The binder covered a surface of a bacterial GNAT family N-acetyltransferase formed by helices, a glycine-rich loop and adjoining strands. This patch mixed aromatic and other nonpolar side chains with charged groups and accessible backbone.

The target sequence was: MSIRPARDGEAGFLSDLALRSKAHWGYDAEFLAACREELSLSGPELAGRRTAVAERDGRIVGFTTLEGEPPQGVLGMMFVDPDAIGQGVGRLLFTHVVETARALGFTRFTIDADPNAEPFYEAMGGVPAGRVPSGSIPGRTLTRYLRTIPE

The starting design, a 69-residue minibinder, was: GKIDKENLTREELSALAIKAVRELNEKGVEGEVSRDEFEKQIRELVATEKLVEQMLDFYDEVMNNGINQ

Here is the predicted structure of the unmutated complex.
């Protein structure tokens, strides 16, 4: 399993993957419809969001973004194909984000975590750093995690 | 005391996993929490091998996979 930059033509596939991944956690159709715009990617934005894909046997099994400019960044998106859950894809993508952030001179990045992923981000070394409003769901708040990058 | 239930709900598994990770952080574990570190900490929090197995299954399924927003 390997990591590579997203290709220009992959935005639609990655947008669909994000929705399928979110649906796996039991969100209903109304909730997913409300999130659709926020979870959609366009081709022109892939490079600027440093979008990276995890690939296994020629298939994309997950992706992540690292956004912003040093010293402070944002892990804006991370999604794993439901068919690949339990295979270490999220850990591989997270490690890639940390390594990329360090190489580019970031000292930290934030993650606004889906409640279902809080155990994951805490296990990856994220520390709670407050609550923020959801971008898509009125009244919903998310835990913001901070990941520091040691020198 | 240690948790002694037959089964934990997803919410209970999540809360307990977070508790275990935070206790490891308080003990000086920095960065990524390994499966072995998680297991050792979980054994301090749950009473039975059945619950340890549920927590390790949760680690393998959930704590190795990310999802955002």
């Amino acid at each position: 399993m390997s990591i590579r930059p997203a290709r220009d033509g992959e935005a639609g596939f990655l947008s669909d993957l994000a929705l399928r991944s979110k649906a796996h956690w039991g969100y209903d159709a109304e909730f997913l419809a409300a999130c659709r715009e926020e979870l959609s990617l366009s081709g022109p934005e892939l490079a600027g969001r440093r979008t990276a894909v995890a690939e296994r046997d020629g298939r994309i099994v997950g992706f992540t973004t690292l956004e912003g400019e040093p010293p402070q960044g944002v892990l804006g998106m991370m999604f794993v194909d439901p068919d690949a859950i339990g295979q270490g894809v999220g850990r591989l993508l997270f490690t890639h984000v940390v390594e990329t952030a360090r190489a580019l001179g970031f000292t930290r990045f934030t993650i606004d975590a889906d409640p279902n992923a809080e155990p994951f981000y805490e296990a990856m070394g994220g520390v709670p750093a407050g609550r923020v409003p959801s971008g898509s769901i009125p009244g919903r708040t998310l835990t913001r995690y901070l990941r520091t990058i040691p020198e | 005391g240690k948790i002694d239930k037959e089964n934990l709900t997803r919410e209970e598994l999540s809360a307990l996993a977070i508790k275990a990770v935070r206790e490891l952080n308080e003990k000086g574990v920095e960065g990524e929490v390994s499966r072995d570190e998680f297991e050792k900490q979980i054994r301090e929090l749950v009473a039975t091998e059945k619950l340890v197995e549920q927590m390790l299954d949760f680690y393998d399924e959930v704590m190795n996979n990310g999802i955002n927003q």

All structures and binding outcomes here were computed rather than measured. At the start, the binder's first helix lay against target residues Glu118 to Ala123, and its loop residues Glu32 and Val33 met target Arg91, Ala123 and Met124. Its third helix approached the glycine-rich loop, and its tail reached target Lys22, Trp25 and Tyr121. Each variant was built on the baseline, meaning the best design so far, and compared with it.

The predicted effect of D60P on binding was strongly negative. Asp60, in the binder's third helix, had only grazed target Gly86, and with proline the complex could not be placed reliably. Proline lacks the backbone NH that a helix uses for hydrogen bonding, so it may have distorted a segment that presented other residues to the target. Asp60 stayed.

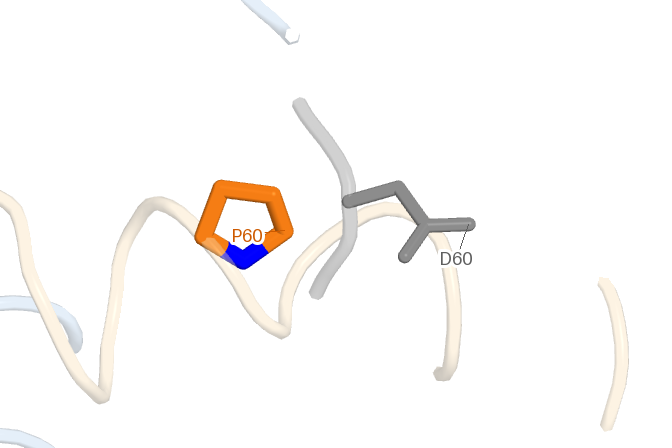
D60P laid onto the earlier pose, with the old side chain gray and the new one orange; target residues, blue in these close-ups, are too distant to be drawn here. Only one of the repeated predictions is pictured each time, with dashes for its possible hydrogen bonds; the description keeps to bonds found in a majority of the models.

The binder with A17L was predicted to outbind the baseline by a wide margin. In its first helix, Ala17 had scarcely reached target Pro119, whereas leucine packed against it. Binder Val62 also moved from target Trp25 to Pro119 and Phe120, and binder Met63 gained packing on target Arg91, although binder Tyr59 lost its hydrogen bond to that arginine. The longer nonpolar side chain probably filled space beside the proline ring. This variant became the baseline.

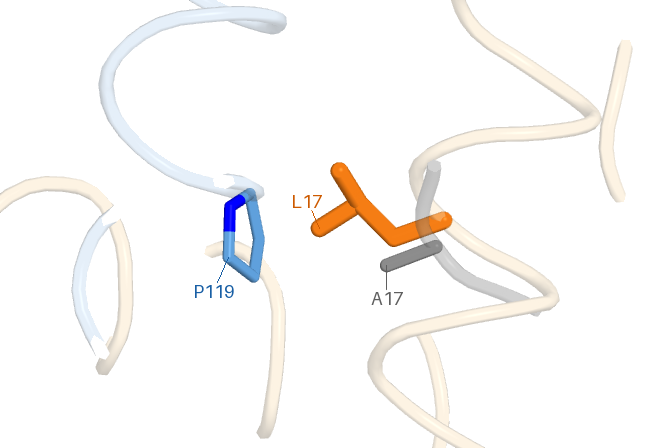
A17L beside target Pro119.

For G66D, predicted binding stayed about where it was. Gly66, at the start of the binder's tail, had lightly brushed target Met78, Phe79, Val80, Phe120 and Tyr121. Aspartate packed on target Val80, Val89 and Gly90 and hydrogen-bonded to the backbone of Val89 and Gly90. Backbone NH groups suit a carboxylate, but the cost of removing its water may have cancelled the benefit. Glycine was retained.

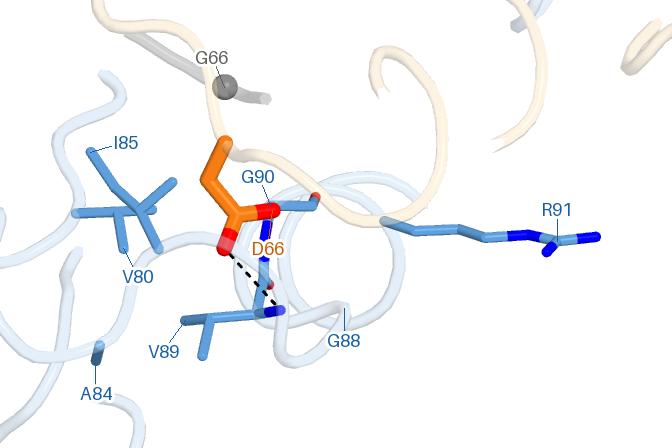
G66D near target Val80, Val89 and Gly90, with the old binder laid onto the new pose.

According to the model, E61L moved binding downward from the baseline. Glu61, in the binder's third helix, had no consistent target contact, and leucine only skimmed target Ile85. Binder Met63 and Asn68 gained contacts elsewhere, so the contacts did not explain the decline. Possibly a largely exposed position was better served by a charged residue. The edit was dropped.

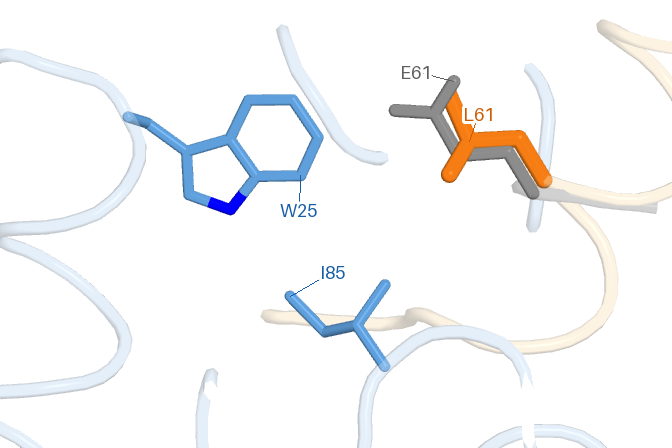
E61L with target Trp25 and Ile85.

With N64A, predicted binding came out about equal to the baseline. Asn64, near the end of the binder's third helix, had packed along target Gly86, Gln87 and Gly88 and hydrogen-bonded to the backbone of Gln87 and Gly88. Alanine still packed on Gly86 and bonded to Gly88 through its own backbone. The amide side chain therefore seemed dispensable where main chain could meet main chain. With nothing gained, Asn64 remained.

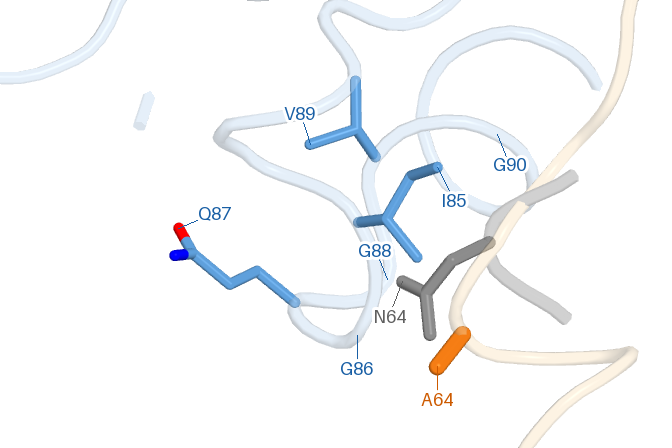
N64A against the target stretch from Ile85 to Gly90.

Carrying V33I, the modelled complex appeared less stable than the baseline. Binder loop residue Val33 had formed a backbone-to-backbone hydrogen bond with target Ala123. Isoleucine preserved it and added packing on the same residue, so no lost contact accounted for the result. The extra bulk may have fitted awkwardly at this close approach, and valine was kept.

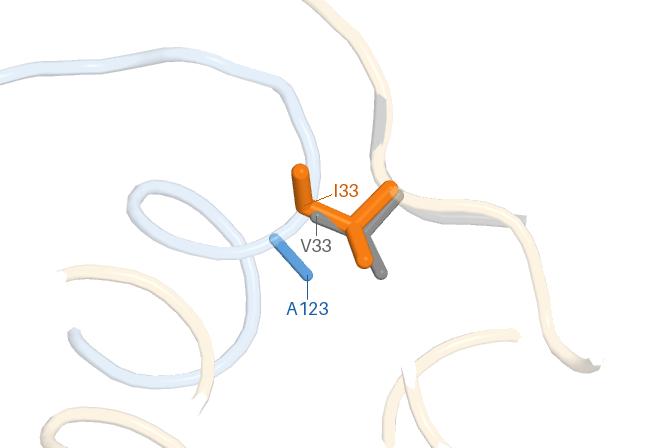
V33I next to target Ala123.

The computed effect of E32D on binding was markedly negative. In the same binder loop, Glu32 had formed a salt bridge with target Arg91 and packed on Arg91 and Met124. Aspartate kept the bridge and the Met124 contact and added a bridge to target Arg147, but neither it nor binder Met63 now packed on Arg91. Charge alone thus seemed insufficient, and glutamate's extra methylene may have set a better spacing. Glu32 stayed.

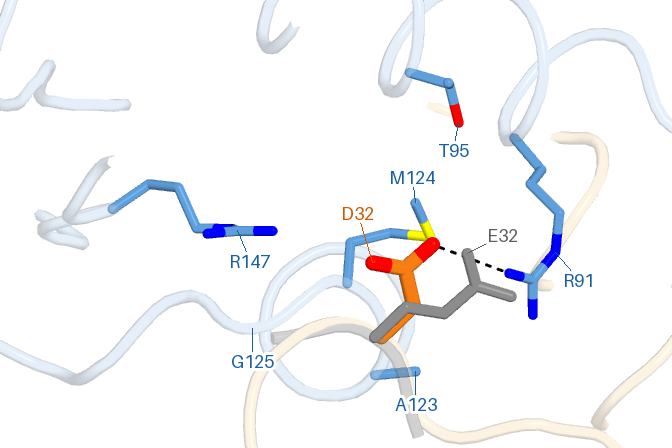
E32D among target Arg91, Met124 and Arg147.

The binder with L17D was predicted to fall far short of the baseline. Leu17 had rested on target Pro119, and the aspartate variant yielded no dependable pose. A proline ring offers nothing to compensate a buried charge. Together with the earlier alanine, this suggested that binder position 17 needed both reach and nonpolar character. Leucine was retained.

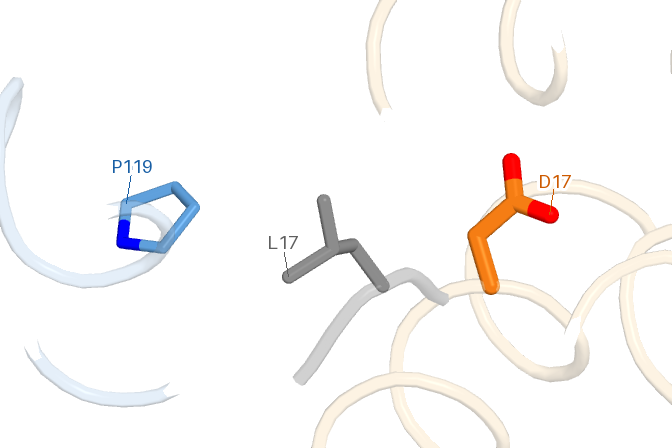
L17D laid onto the earlier pose, beside target Pro119.

For I67P, predicted binding went up. In the binder's tail, Ile67 had packed on target Trp25, Phe79 and Asp114 and made a backbone hydrogen bond with Met78. Proline gave these up and settled against target Met78, Phe120 and Tyr121. Elsewhere, binder Arg22 gained packing on target Pro128, while binder Phe58 left Pro119. Proline rings pair well with aromatic side chains, and this one may also have stiffened the tail. The edit entered the baseline.

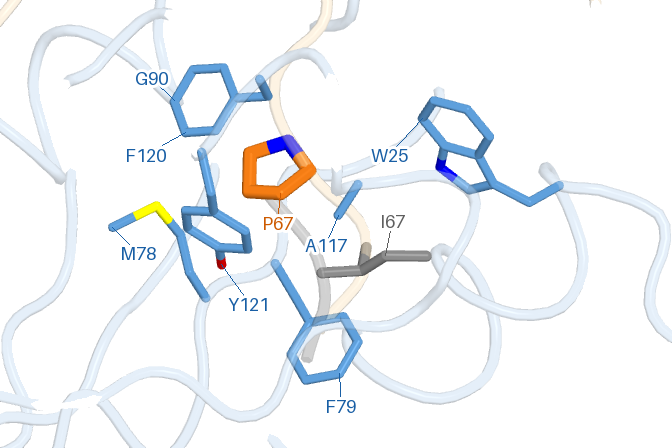
I67P with target Trp25, Met78, Phe79, Phe120 and Tyr121.

In the model, R22K shifted binding below the baseline. Arg22, in the binder's first helix, had formed a salt bridge with target Glu122 and packed on Pro128, but lysine held no lasting contact. Binder Val21 also lost target Ala123, and binder Asn68 lost its hydrogen bond to target Lys22. Arginine's longer reach and broad guanidinium group probably secured a pairing that lysine could not, despite the same charge. Arginine stayed.

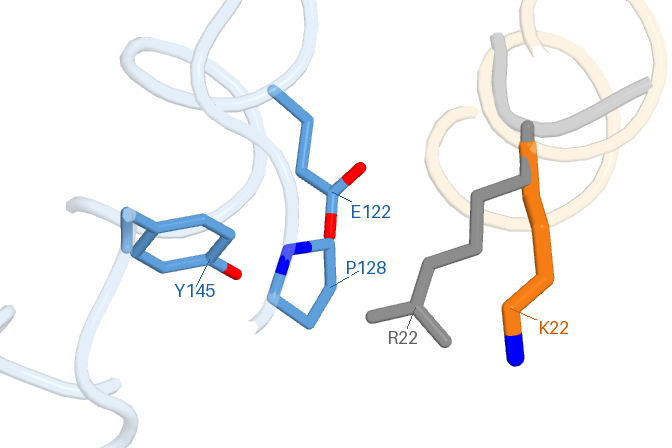
R22K near target Glu122, Pro128 and Tyr145.

With P67A, computed binding came out weaker than for the baseline. Alanine touched the same target residues as the binder's proline had: Met78, Phe120 and Tyr121. Further along the tail, the hydrogen bond to target Lys22 passed from Asn68 to Gln69, and Asn68 gained packing on target Phe79. With the partners at position 67 unchanged, the likely losses were the ring's larger surface and its restraint on the backbone. Pro67 was kept.

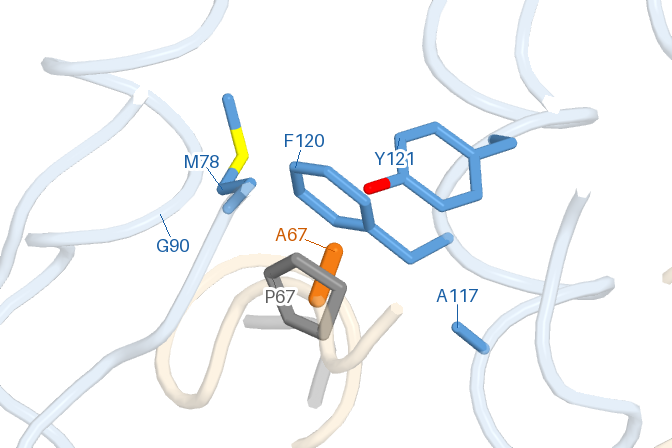
P67A against target Met78, Phe120 and Tyr121.

Carrying V33P, the predicted complex looked far less stable than the baseline. The backbone hydrogen bond between binder Val33 and target Ala123 disappeared, leaving proline only a glancing contact. Proline cannot donate such a bond and may also have reshaped the loop. Since isoleucine had kept the bond and cost less, the bond appeared important, though not the whole requirement. The edit was discarded.

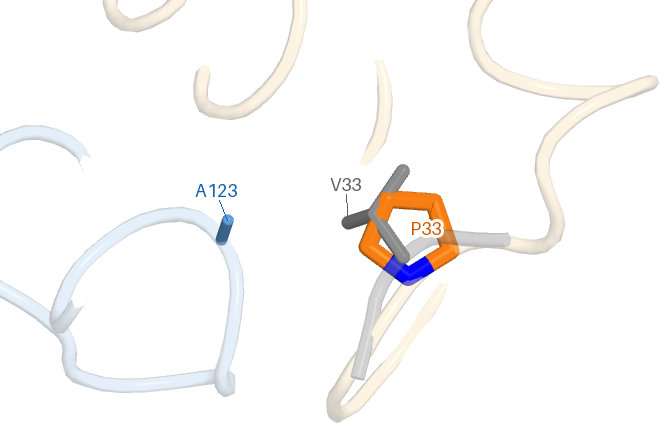
V33P beside target Ala123.

The modelled effect of E32W on binding was sharply negative. Tryptophan packed on target Arg91 and Met124 but could not reproduce binder Glu32's salt bridge to Arg91. Binder Asn64 also lost backbone hydrogen bonds to target Gly86 and Gln87, and binder Arg22 left Pro128. Aspartate had offered charge with less reach, and tryptophan offered bulk without charge, so the site seemed to need glutamate's combination of length and charge. Glu32 remained.

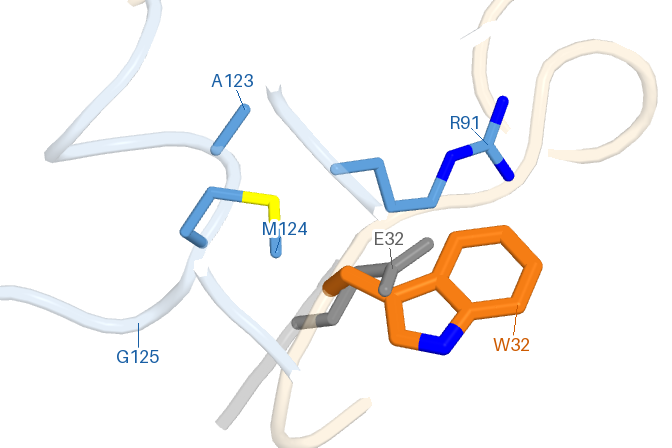
E32W with target Arg91, Ala123 and Met124.

The binder with M63F was expected to underperform the baseline badly. Met63, in its third helix, had packed on target Arg91 and Met124. Phenylalanine touched those and Ala123 as well, but binder Val21 lost Ala123 and binder Gln69 lost a hydrogen bond to the backbone of target Asp112. A rigid ring may have displaced its neighbors where flexible methionine could adapt. Methionine was retained.

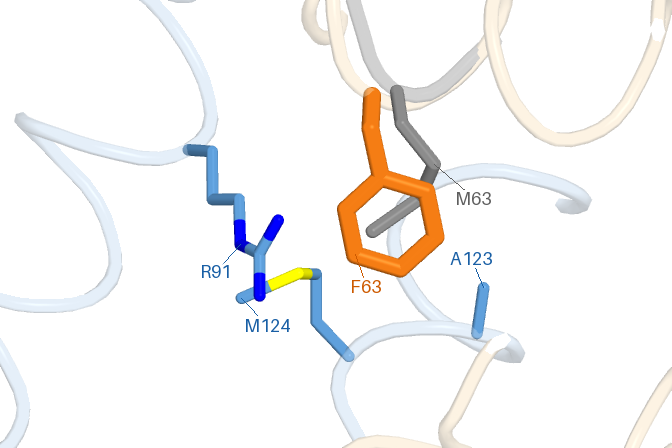
M63F among target Arg91, Ala123 and Met124.

For N65Y, predicted binding went down. Asn65, at the end of the binder's third helix, had packed on target Ile85 and hydrogen-bonded to the backbone of Gly86. Tyrosine kept Ile85 and reached target Trp25, but that hydrogen bond was lost, as was the backbone bond between binder Asn64 and target Gln87. Aromatic packing apparently did not repay the loosened hold on the glycine-rich loop. Asn65 stayed.

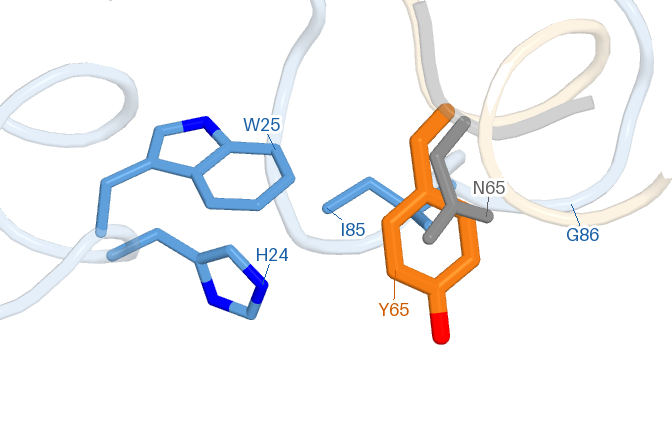
N65Y near target Trp25, Ile85 and Gly86.

By the model's estimate, N68Q moved binding upward from the baseline. In the binder's tail, Asn68 had packed on target Trp25 and Asp114 and hydrogen-bonded through its backbone to target Lys22. Glutamine packed on Trp25 and Asn116 and made a backbone-to-backbone bond with target Ala117. Neighboring binder Gln69 gained packing on Asp114, lost its bond to target Asp112, and now bonded to the backbone of target Met78 through its side chain. The longer amide at position 68 probably let the tail seat better as a whole. This variant became the baseline.

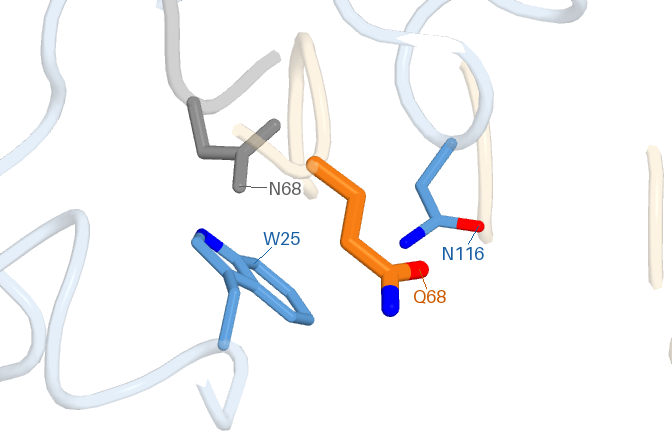
N68Q with target Trp25 and Asn116, the old binder laid onto the new pose.

With P67I, predicted binding came out much weaker than for the baseline. Binder Pro67 had nestled against target Met78, Ala117, Phe120 and Tyr121, whereas isoleucine lay on Trp25 and Ile85. Binder Gln68 lost target Asn116, and binder Gln69 lost its hydrogen bond to Met78. Restoring the original residue, now beside Gln68, thus seemed to unseat the tail. Proline, which had outperformed both alanine and isoleucine, was kept.

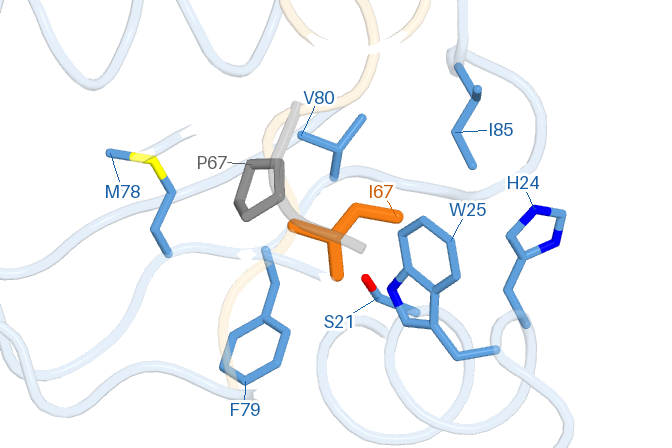
P67I with target Trp25, Met78, Phe79 and Ile85.

The best design overall carried A17L+I67P+N68Q. It was predicted to bind far better than the starting design, and its interface was modelled with confidence.

Its sequence was: GKIDKENLTREELSALLIKAVRELNEKGVEGEVSRDEFEKQIRELVATEKLVEQMLDFYDEVMNNGPQQ

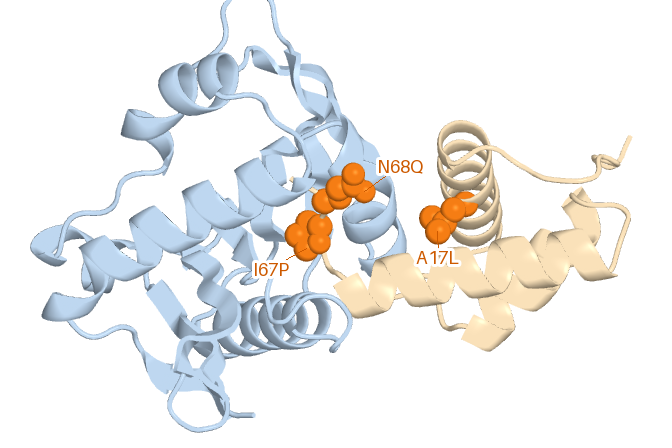
The whole final complex, with the target pale blue, the binder pale orange and the side chains that differ from the start as orange spheres.

On the target helix running through Pro119, the predictions favored a sizeable nonpolar side chain, leucine, at binder position 17, and arginine at 22 to pair with target Glu122. Binder Ile18, Val21 and Val62 also packed on this helix but were never varied. Around target Arg91, Ala123 and Met124, they favored glutamate at binder position 32, valine with its backbone hydrogen bond at 33, and flexible methionine at 63. Along the glycine-rich loop, they favored hydrogen bonds to the target backbone, with asparagine at binder position 65, while 64 tolerated alanine and 66 tolerated aspartate. In the binder's tail, they favored proline at 67 against target Met78, Phe120 and Tyr121, followed by glutamine reaching Trp25 and Asn116.

The predictions disfavored a negative charge at binder position 17, shorter like-charged residues at 22 and 32, leucine at 61, extra bulk at 33, aromatic rings at 32, 63 and 65, and proline at 33 or 60. Added contacts alone were a poor guide, and the modelled target rewarded side chains whose length, shape and polarity suited their particular place.